# Minibinder variants against a Hint domain-containing protein from Roseovarius

Target: MQIRTTPETSGKTGRGENAVTCFTPGTMITTTTGRCAVNHLQPGDRVLTRDSGFQPVVWIGQRTCSAATQRSDPAQAPILIRAGALGPGLPAQDMIVSPRHRFLTTDPALLSALNETEALVEARALLGRPGISRTAPARQTYVHVLFDRHEIILSDNTWSESFRLDRINTQALIQDRETQVLAHFAPQGDQPAELQPPARTCLPCRDTAA

Starting binder: GREMLVLNEEQQAELDALHDEIDRMKDDYERKYGDGDNEEAMDRFWRRIYGKLYRLKQKAIKRNEQ

Predicted structure:
Amino acid sequence: MQIRTTPETSGKTGRGENAVTCFTPGTMITTTTGRCAVNHLQPGDRVLTRDSGFQPVVWIGQRTCSAATQRSDPAQAPILIRAGALGPGLPAQDMIVSPRHRFLTTDPALLSALNETEALVEARALLGRPGISRTAPARQTYVHVLFDRHEIILSDNTWSESFRLDRINTQALIQDRETQVLAHFAPQGDQPAELQPPARTCLPCRDTAA
Amino acid sequence: GREMLVLNEEQQAELDALHDEIDRMKDDYERKYGDGDNEEAMDRFWRRIYGKLYRLKQKAIKRNEQ
């Protein structure tokens, strides 16, 4: 029943911090009123989404990952994506994201085994490409942007995912006592489905050490 | 846009009690399964939590419609 190979807990259950998808302060999000730093977004702000036009933000959350956590588990270190590292002018400025934050890809090499024209790829799967690296351990604030659906939004002119209420992120919200968010989305009945299905197929990524 | 459901004082108390119950359920789960990866047991655990959250949501919606 092993569904992952990551060593983040040495045979323990998965950790919420390692799995959480998030932006860092200063990431510019495209809204109806122009670009807005993600750390200045508020519920109700209307954000450009790839699939659904402008959609209102439902909830904004923040979470901090300590330097000590990153030293004890280097896989939790944020990932730096230099301006232009994903293509000409993409991103428009240096981005720092959580390791599992997903970006939209149309790369035929990544899609060759799928009947898909687009998929989501984790930032950590791009490590080793020019301009993509882990940061040194330092206290890092993360910002979650949640919509009614899992969306793909324009962040520093690069399409990347919004926060998704999958099982792992749901566990993180329970640990953070953010259960009001989960109550808002709770499905009728006892289906074990994730609260939000993904906007695209998410490419598998084997865990790699920092 | 749509805002998250506003909870009144009674509903907030119910959420707090539910959080305490969830903590107990997590402790019970860990005692029975340890840090293992029993997928079926994990699915049952989360389905129970979602059910409790859904009922709280429905109470809040009905209250707000009054």
């Amino acid at each position: 029943m092993q569904i992952r190979t990551t060593p983040e807990t040495s045979g323990k259950t998965g950790r919420g911090e390692n799995a959480v998808t998030c932006f860092t302060p200063g990431t510019m999000i495209t809204t109806t009123t122009g670009r807005c730093a993600v750390n200045h977004l508020q519920p109700g702000d209307r954000v450009l989404t790839r699939d659904s036009g402008f959609q209102p933000v439902v909830w904004i959350g923040q979470r901090t990952c300590s330097a000590a956590t990153q030293r004890s588990d280097p896989a939790q270190a944020p990932i730096l994506i230099r301006a232009g590292a994903l293509g000409p002018g993409l991103p428009a400025q240096d981005m720092i994201v959580s390791p599992r934050h997903r970006f939209l890809t149309t790369d035929p090499a990544l899609l060759s085994a799928l009947n898909e024209t687009e998929a989501l790829v984790e930032a950590r799967a791009l490590l080793g490409r020019p301009g993509i690296s882990r940061t040194a351990p330092a206290r890092q604030t993360y910002v979650h942007v949640l919509f009614d659906r899992h969306e793909i939004i324009l962040s520093d002119n690069t399409w990347s995912e919004s926060f998704r209420l999958d099982r792992i992120n749901t566990q993180a919200l329970i640990q953070d006592r953010e259960t009001q968010v989960l109550a808002h989305f709770a499905p009728q009945g006892d289906q074990p489905a994730e609260l939000q299905p993904p906007a695209r197929t998410c490419l598998p990524c084997r865990d790699t050490a920092a | 846009g749509r805002e998250m459901l506003v909870l009144n004082e009674e509903q907030q108390a119910e959420l707090d009690a539910l959080h305490d119950e969830i903590d107990r359920m997590k402790d019970d789960y860990e005692r029975k399964y340890g840090d293992g990866d029993n997928e079926e047991a994990m699915d049952r655990f989360w389905r129970r939590i979602y059910g409790k959250l859904y009922r709280l949501k429905q109470k809040a919606i009905k209250r707000n419609e009054q």

Nothing here was measured: the structures and all effects on binding are computed predictions.

## The two helices and the N-terminal loop

The first mutant changed Leu53 to Gly in binder helix 2. The starting design, the initial reference, had no reliable pose from which to read contacts. Predicted affinity was lower, and the pose stayed uncertain. Glycine's flexibility may have destabilized the helix.

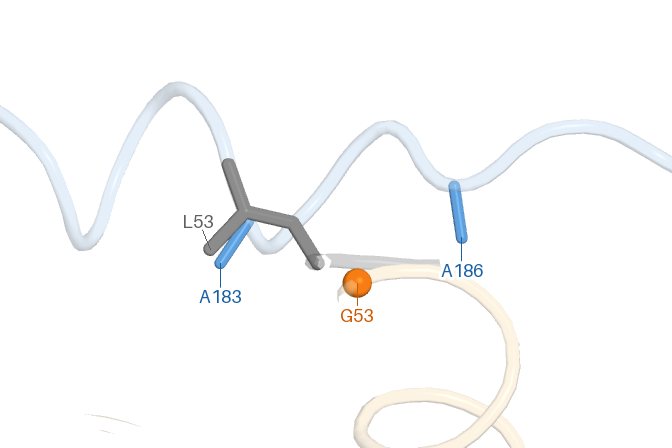
Leu53 to Gly near target Ala183 and Ala186, with the old binder laid onto the new pose (old side chain gray, new orange, target residues blue). In every panel, a dashed line is a polar contact in that particular model; a bond that most other predictions lack is treated as absent in the text.

Next door, binder Tyr54, its partners also unknown, went to His. This mutant ranked lower, again without a trustworthy pose. Perhaps a smaller, more polar ring suited the position less well.

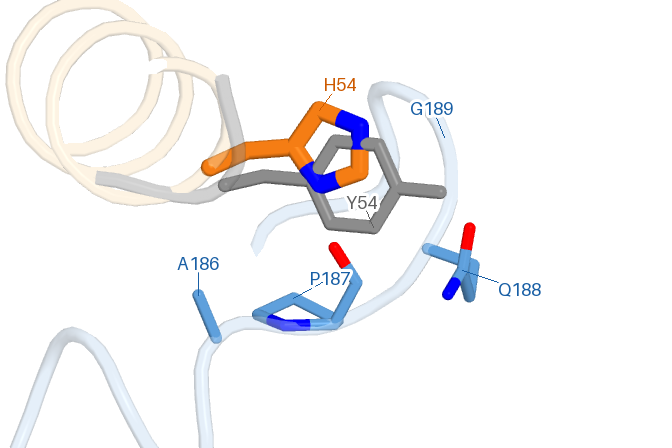
Tyr54 to His, with target Ala186, Pro187, Gln188 and Gly189.

In helix 1 of the same starting binder, Gln12 became His. Computed binding hardly moved, and neither version offered dependable contacts to interpret.

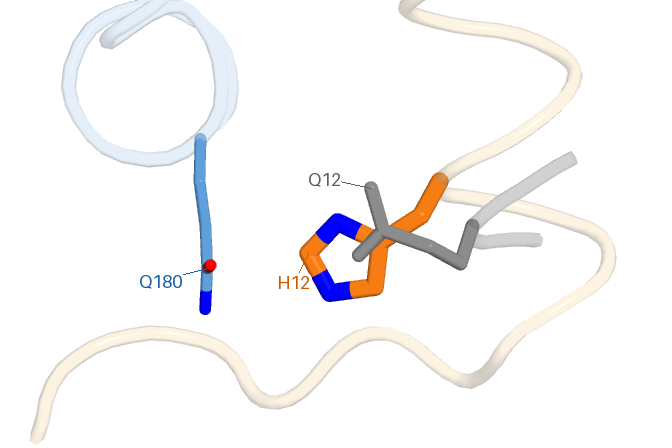
Gln12 to His beside target Gln180.

Met4 to Leu exchanged hydrophobic side chains in the binder's N-terminal loop. The ranking was about the same. The pose remained unresolved, though similar chemistry could explain the tolerance.

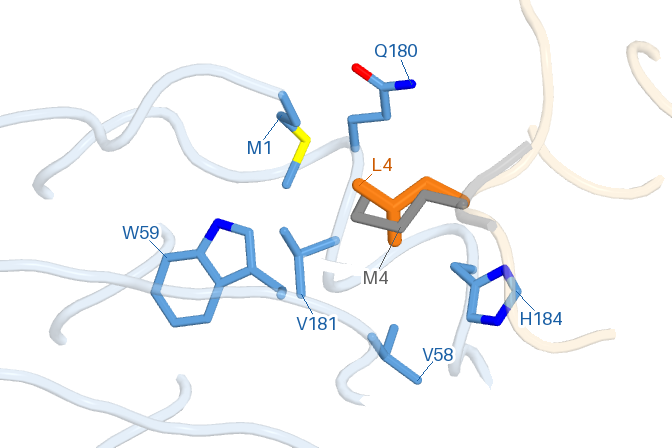
Met4 to Leu among target Val58, Trp59, Gln180, Val181 and His184.

Leu15 to Lys put a charge on binder helix 1. The mutant was expected to be a weaker binder. With no reliable pose, a need for a hydrophobic side chain here was only a guess.

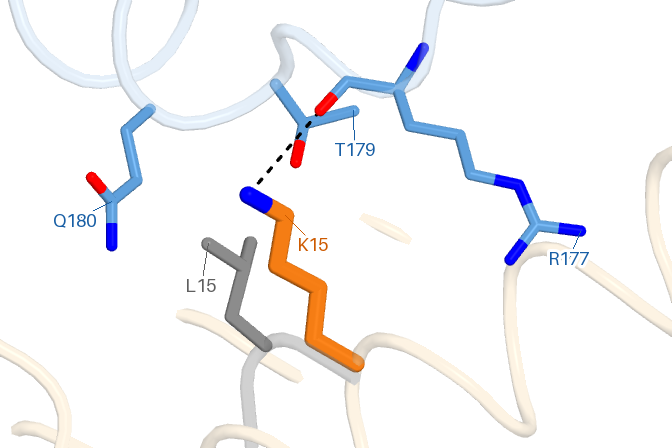
Leu15 to Lys near target Arg177, Thr179 and Gln180.

Farther along that helix, Asp23, which had no assignable contacts, went to Leu. Predicted affinity was far higher, and this mutant became the reference. The binder now had a credible pose, with Leu23 grazing target Ile174 and Arg177. Removing a carboxylate from beside a hydrophobic residue may have mattered more than such light packing.

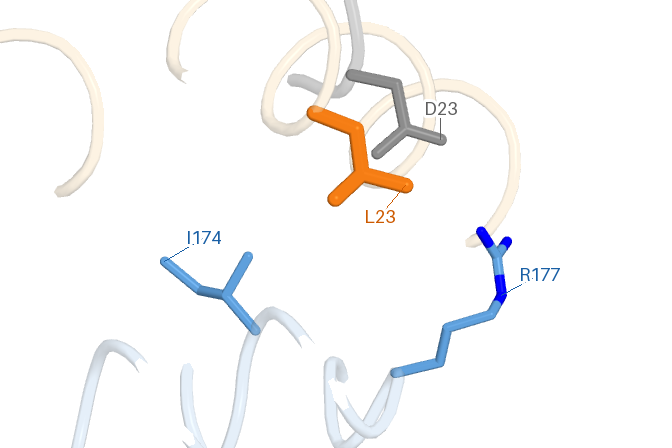
Asp23 to Leu, with target Ile174 and Arg177.

Binder Leu23, in light contact with those residues, was then changed to Gln. Computed binding went down. Gln23 brushed only target Ile174. Binder His19 and Met42 lost their packing on target Ile174 and Arg167, respectively, while binder Arg2 reached target Asp148. Both Asp and Gln trailed Leu, suggesting a preference for a nonpolar side chain.

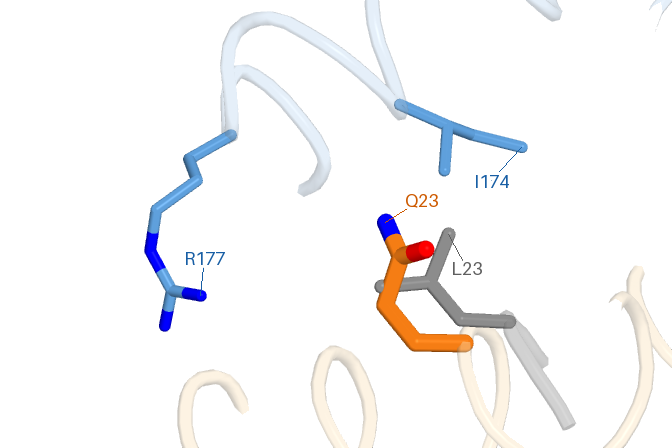
Leu23 to Gln, with target Ile174 and Arg177.

## Around target Gln180 to His184

Leu5 to Tyr altered a binder loop residue whose backbone hydrogen-bonded to target Gln180 and His184. The mutant was predicted to bind more weakly. Tyr5 kept the Gln180 bond but only packed against His184, and binder Lys57 lost its bond to the His184 backbone. The bulky ring probably disturbed this small network.

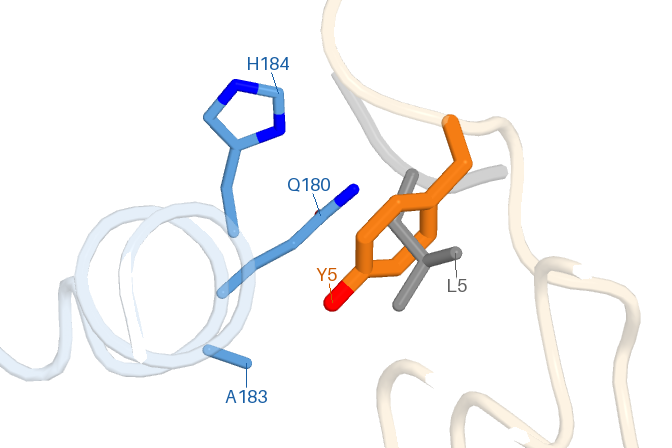
Leu5 to Tyr beside target Gln180, Ala183 and His184.

Binder Leu53, now seen resting on target Leu182 and Ala183, went to Val. The mutant ranked far lower. Val53 kept both partners, but binder Leu7 and Lys57 stopped packing on target Gln180 and His184, despite gains elsewhere. Valine branches close to the backbone and, like glycine, suits helices poorly, which may explain both results.

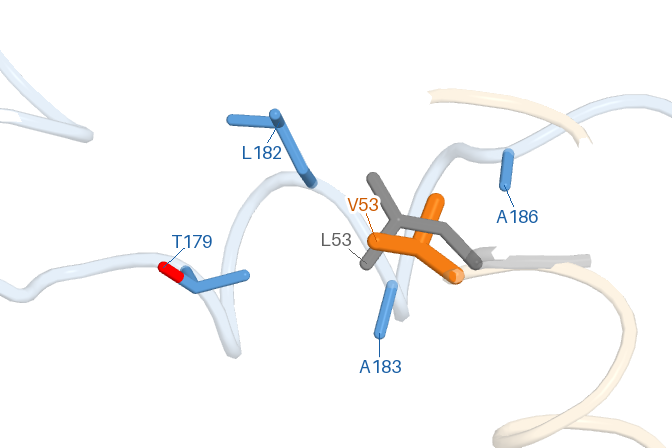
Leu53 to Val, with target Thr179, Leu182, Ala183 and Ala186.

Lys57 to Leu replaced a helix 2 residue that packed on target Ala183 and His184 and hydrogen-bonded to the backbone of His184 and Ala186. Predicted affinity was essentially unchanged, so the reference stayed. The pose shifted: Leu57 lay on target Leu182 and Ala183, binder Arg2 took over the His184 bond, and binder Met4 and Leu15 left target Gln180. Gains and losses apparently cancelled.

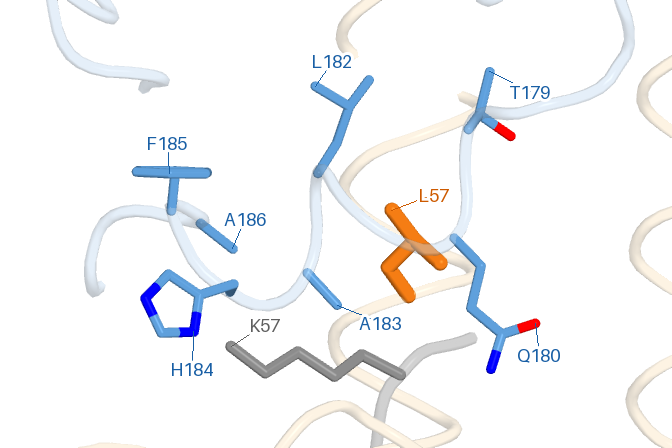
Lys57 to Leu near target Leu182, Ala183, His184 and Ala186.

## Helix 2 and the target's Ala186 to Leu195 stretch

Binder Tyr50, which packed against target Pro187, Ala193 and Leu195 and hydrogen-bonded to the Ala193 backbone, was changed to Leu. Computed binding went down sharply, and the binder could no longer be placed reliably. Leucine lacks both the ring and the hydroxyl, so an anchor had probably been removed.

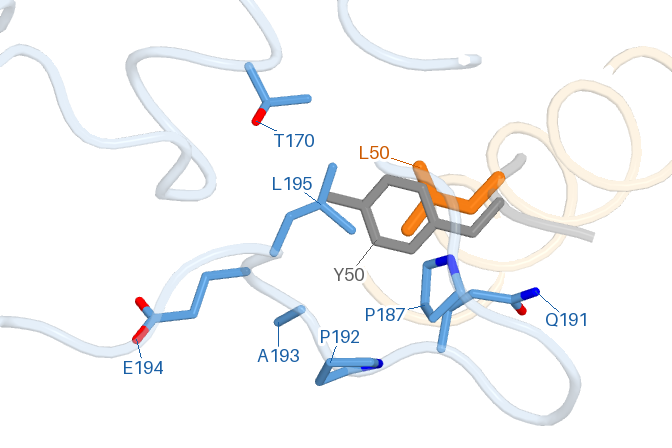
Tyr50 to Leu among target Thr170, Pro187, Ala193 and Leu195.

Trp46 to Leu, a helical turn earlier, replaced a ring touching target Arg167, Thr170, Gln171, Ile174 and Ala193. This mutant was predicted to bind more tightly and became the reference. Leu46 kept only Arg167 and Ala193, but binder Leu23 settled onto target Ile174, binder Lys26 bonded to target Gln175, and binder Glu39 met target Arg167. The indole may have held these neighbors away from the target.

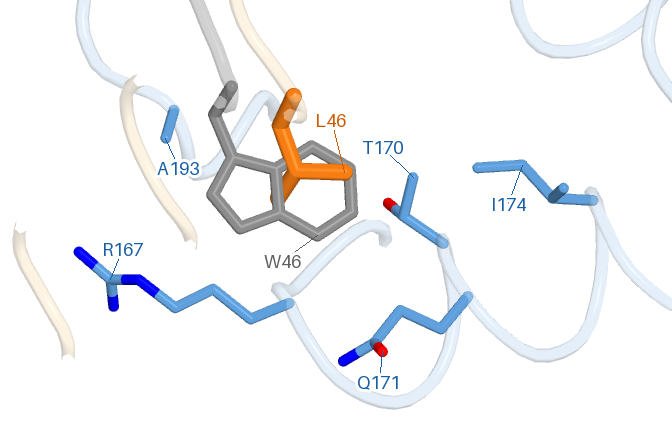
Trp46 to Leu, with target Arg167, Thr170, Gln171, Ile174 and Ala193.

Binder Tyr54, lying on target Ala186, Pro187 and Gln188 with a hydrogen bond to Gln188, went to Phe. The mutant ranked about level and was not kept. Phe54 preserved the packing without that bond. Together with the His result, this suggested that a hydrophobic ring mattered more than hydrogen bonding.

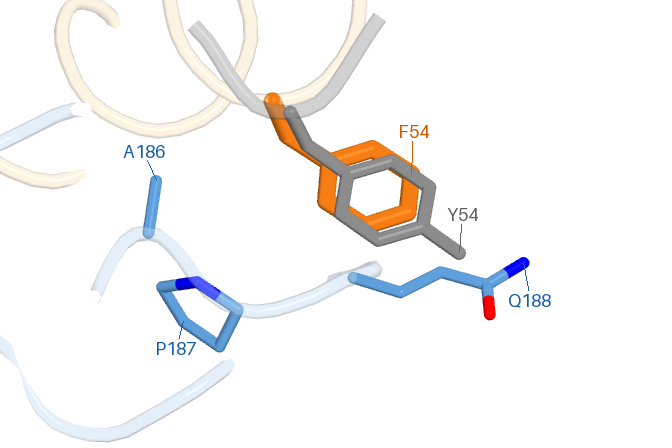
Tyr54 to Phe against target Ala186, Pro187 and Gln188.

Leu53 to Ala shortened the binder side chain on target Leu182 and Ala183. Predicted affinity stayed similar, leaving the reference in place. Ala53 still touched both; the binder's loop lost contacts with target Gln180 while helix 1 gained some with target Thr179. Alanine favors helices, unlike Gly and Val, so helix stability may have outweighed size, although those substitutions were made in earlier references.

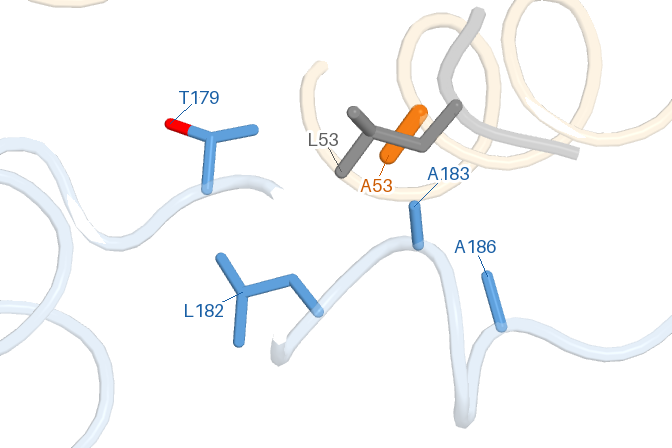
Leu53 to Ala, with target Thr179, Leu182, Ala183 and Ala186.

## Target Ile174 to Thr179, and the loop around Gln191

In binder helix 1, Ile22, which packed on target Ile174, became Phe. Computed binding was about the same, and Ile was retained. The ring lay on target Thr179 instead, while binder Leu23 gained packing on target Gln175 and Arg177, seemingly an even trade.

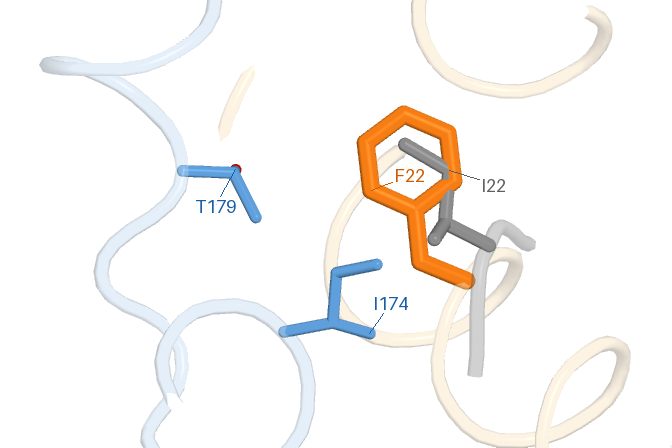
Ile22 to Phe near target Ile174 and Thr179.

Arg47 to Lys changed a helix 2 residue that formed a salt bridge with target Asp190 and bonded to the Gln191 backbone. The ranking barely changed, and the reference stood. Lys47 kept the salt bridge and packed on target Pro192 and Ala193, so either positive side chain appeared adequate.

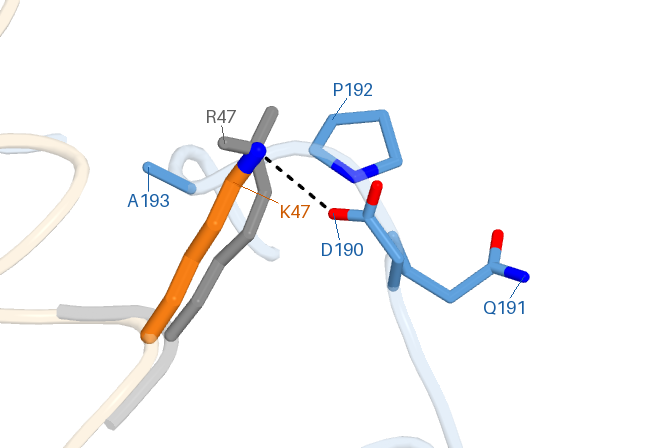
Arg47 to Lys, with target Asp190, Gln191, Pro192 and Ala193.

His19 to Thr replaced a helix 1 residue that touched target Ile174, Arg177 and Thr179 and hydrogen-bonded to Arg177. Predicted affinity was higher, making this the reference. Thr19 packed on Arg177 and Thr179 and bonded to the latter. Binder Leu23 gained packing on target Arg177, and binder Lys26 on target Gln171 and Ile174. The smaller side chain plausibly let the helix sit closer.

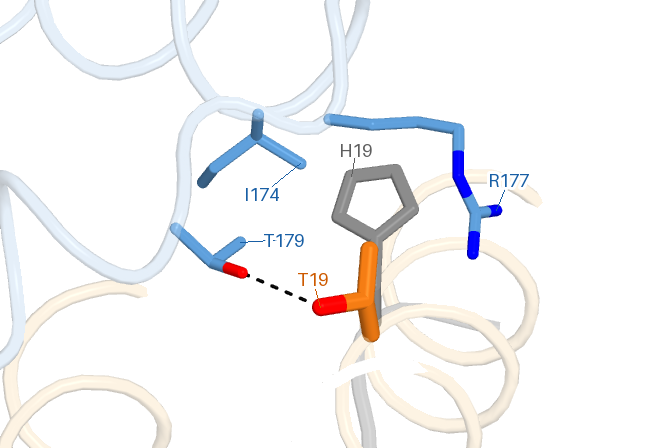
His19 to Thr beside target Ile174, Arg177 and Thr179.

Binder Tyr50, by now packed on target Thr170, Gln191 and Leu195 and bonded to Thr170 and the Ala193 backbone, went to Glu. The mutant was expected to be a much weaker binder. Glu50 touched only target Pro187, and binder Asp43, Arg47 and Lys57 also lost contacts. As with Leu, losing the ring and hydroxyl was the likely cause, perhaps compounded by partly burying a charge.

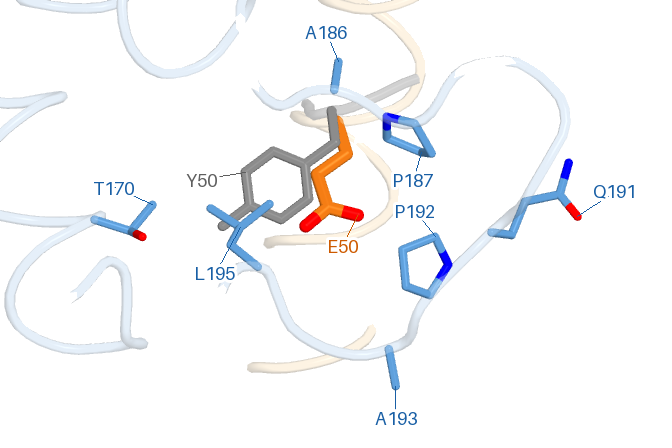
Tyr50 to Glu among target Thr170, Pro187, Gln191, Ala193 and Leu195.

## The whole interface

The best design carried Asp23 to Leu, Trp46 to Leu and His19 to Thr. It ranked far higher than the start and had a confidently predicted interface.

Final binder: GREMLVLNEEQQAELDALTDEILRMKDDYERKYGDGDNEEAMDRFLRRIYGKLYRLKQKAIKRNEQ

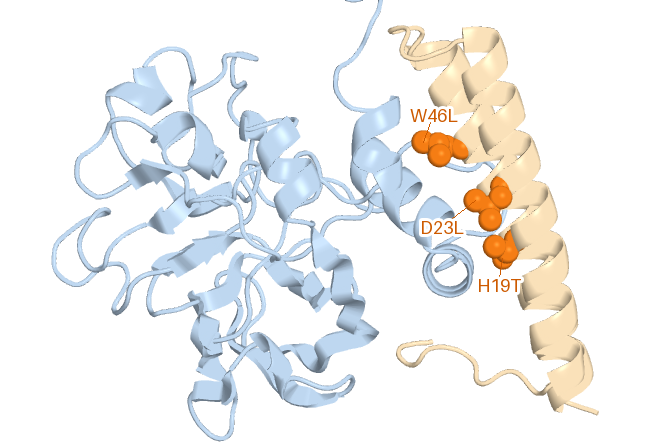
The final complex, with the target pale blue, the binder pale orange and side chains that differ from the start as orange spheres.

On binder helix 2, the predictions strongly favored Tyr50, packed on target Thr170 and Leu195 and bonded to the Ala193 backbone. They also favored Leu over Trp at 46, Tyr or Phe at 54, and a helix-forming Leu or Ala at 53, against target Leu182 and Ala183. On helix 1, they preferred a small hydrogen-bonding Thr19 at target Thr179 and a nonpolar Leu23 beside target Ile174.

Modelled salt bridges from binder Glu39 and Asp43 to target Arg167, and from binder Asp20 to target Arg177, went untested. Binder positions 4, 12, 22, 47 and 57 each tolerated the one substitution tried.

The predictions argued most strongly against Leu or Glu at binder position 50 and Val at 53. They also disfavored Asp or Gln at 23 and Tyr at 5 and, without a reliable pose to show why, Gly at 53, His at 54 and Lys at 15.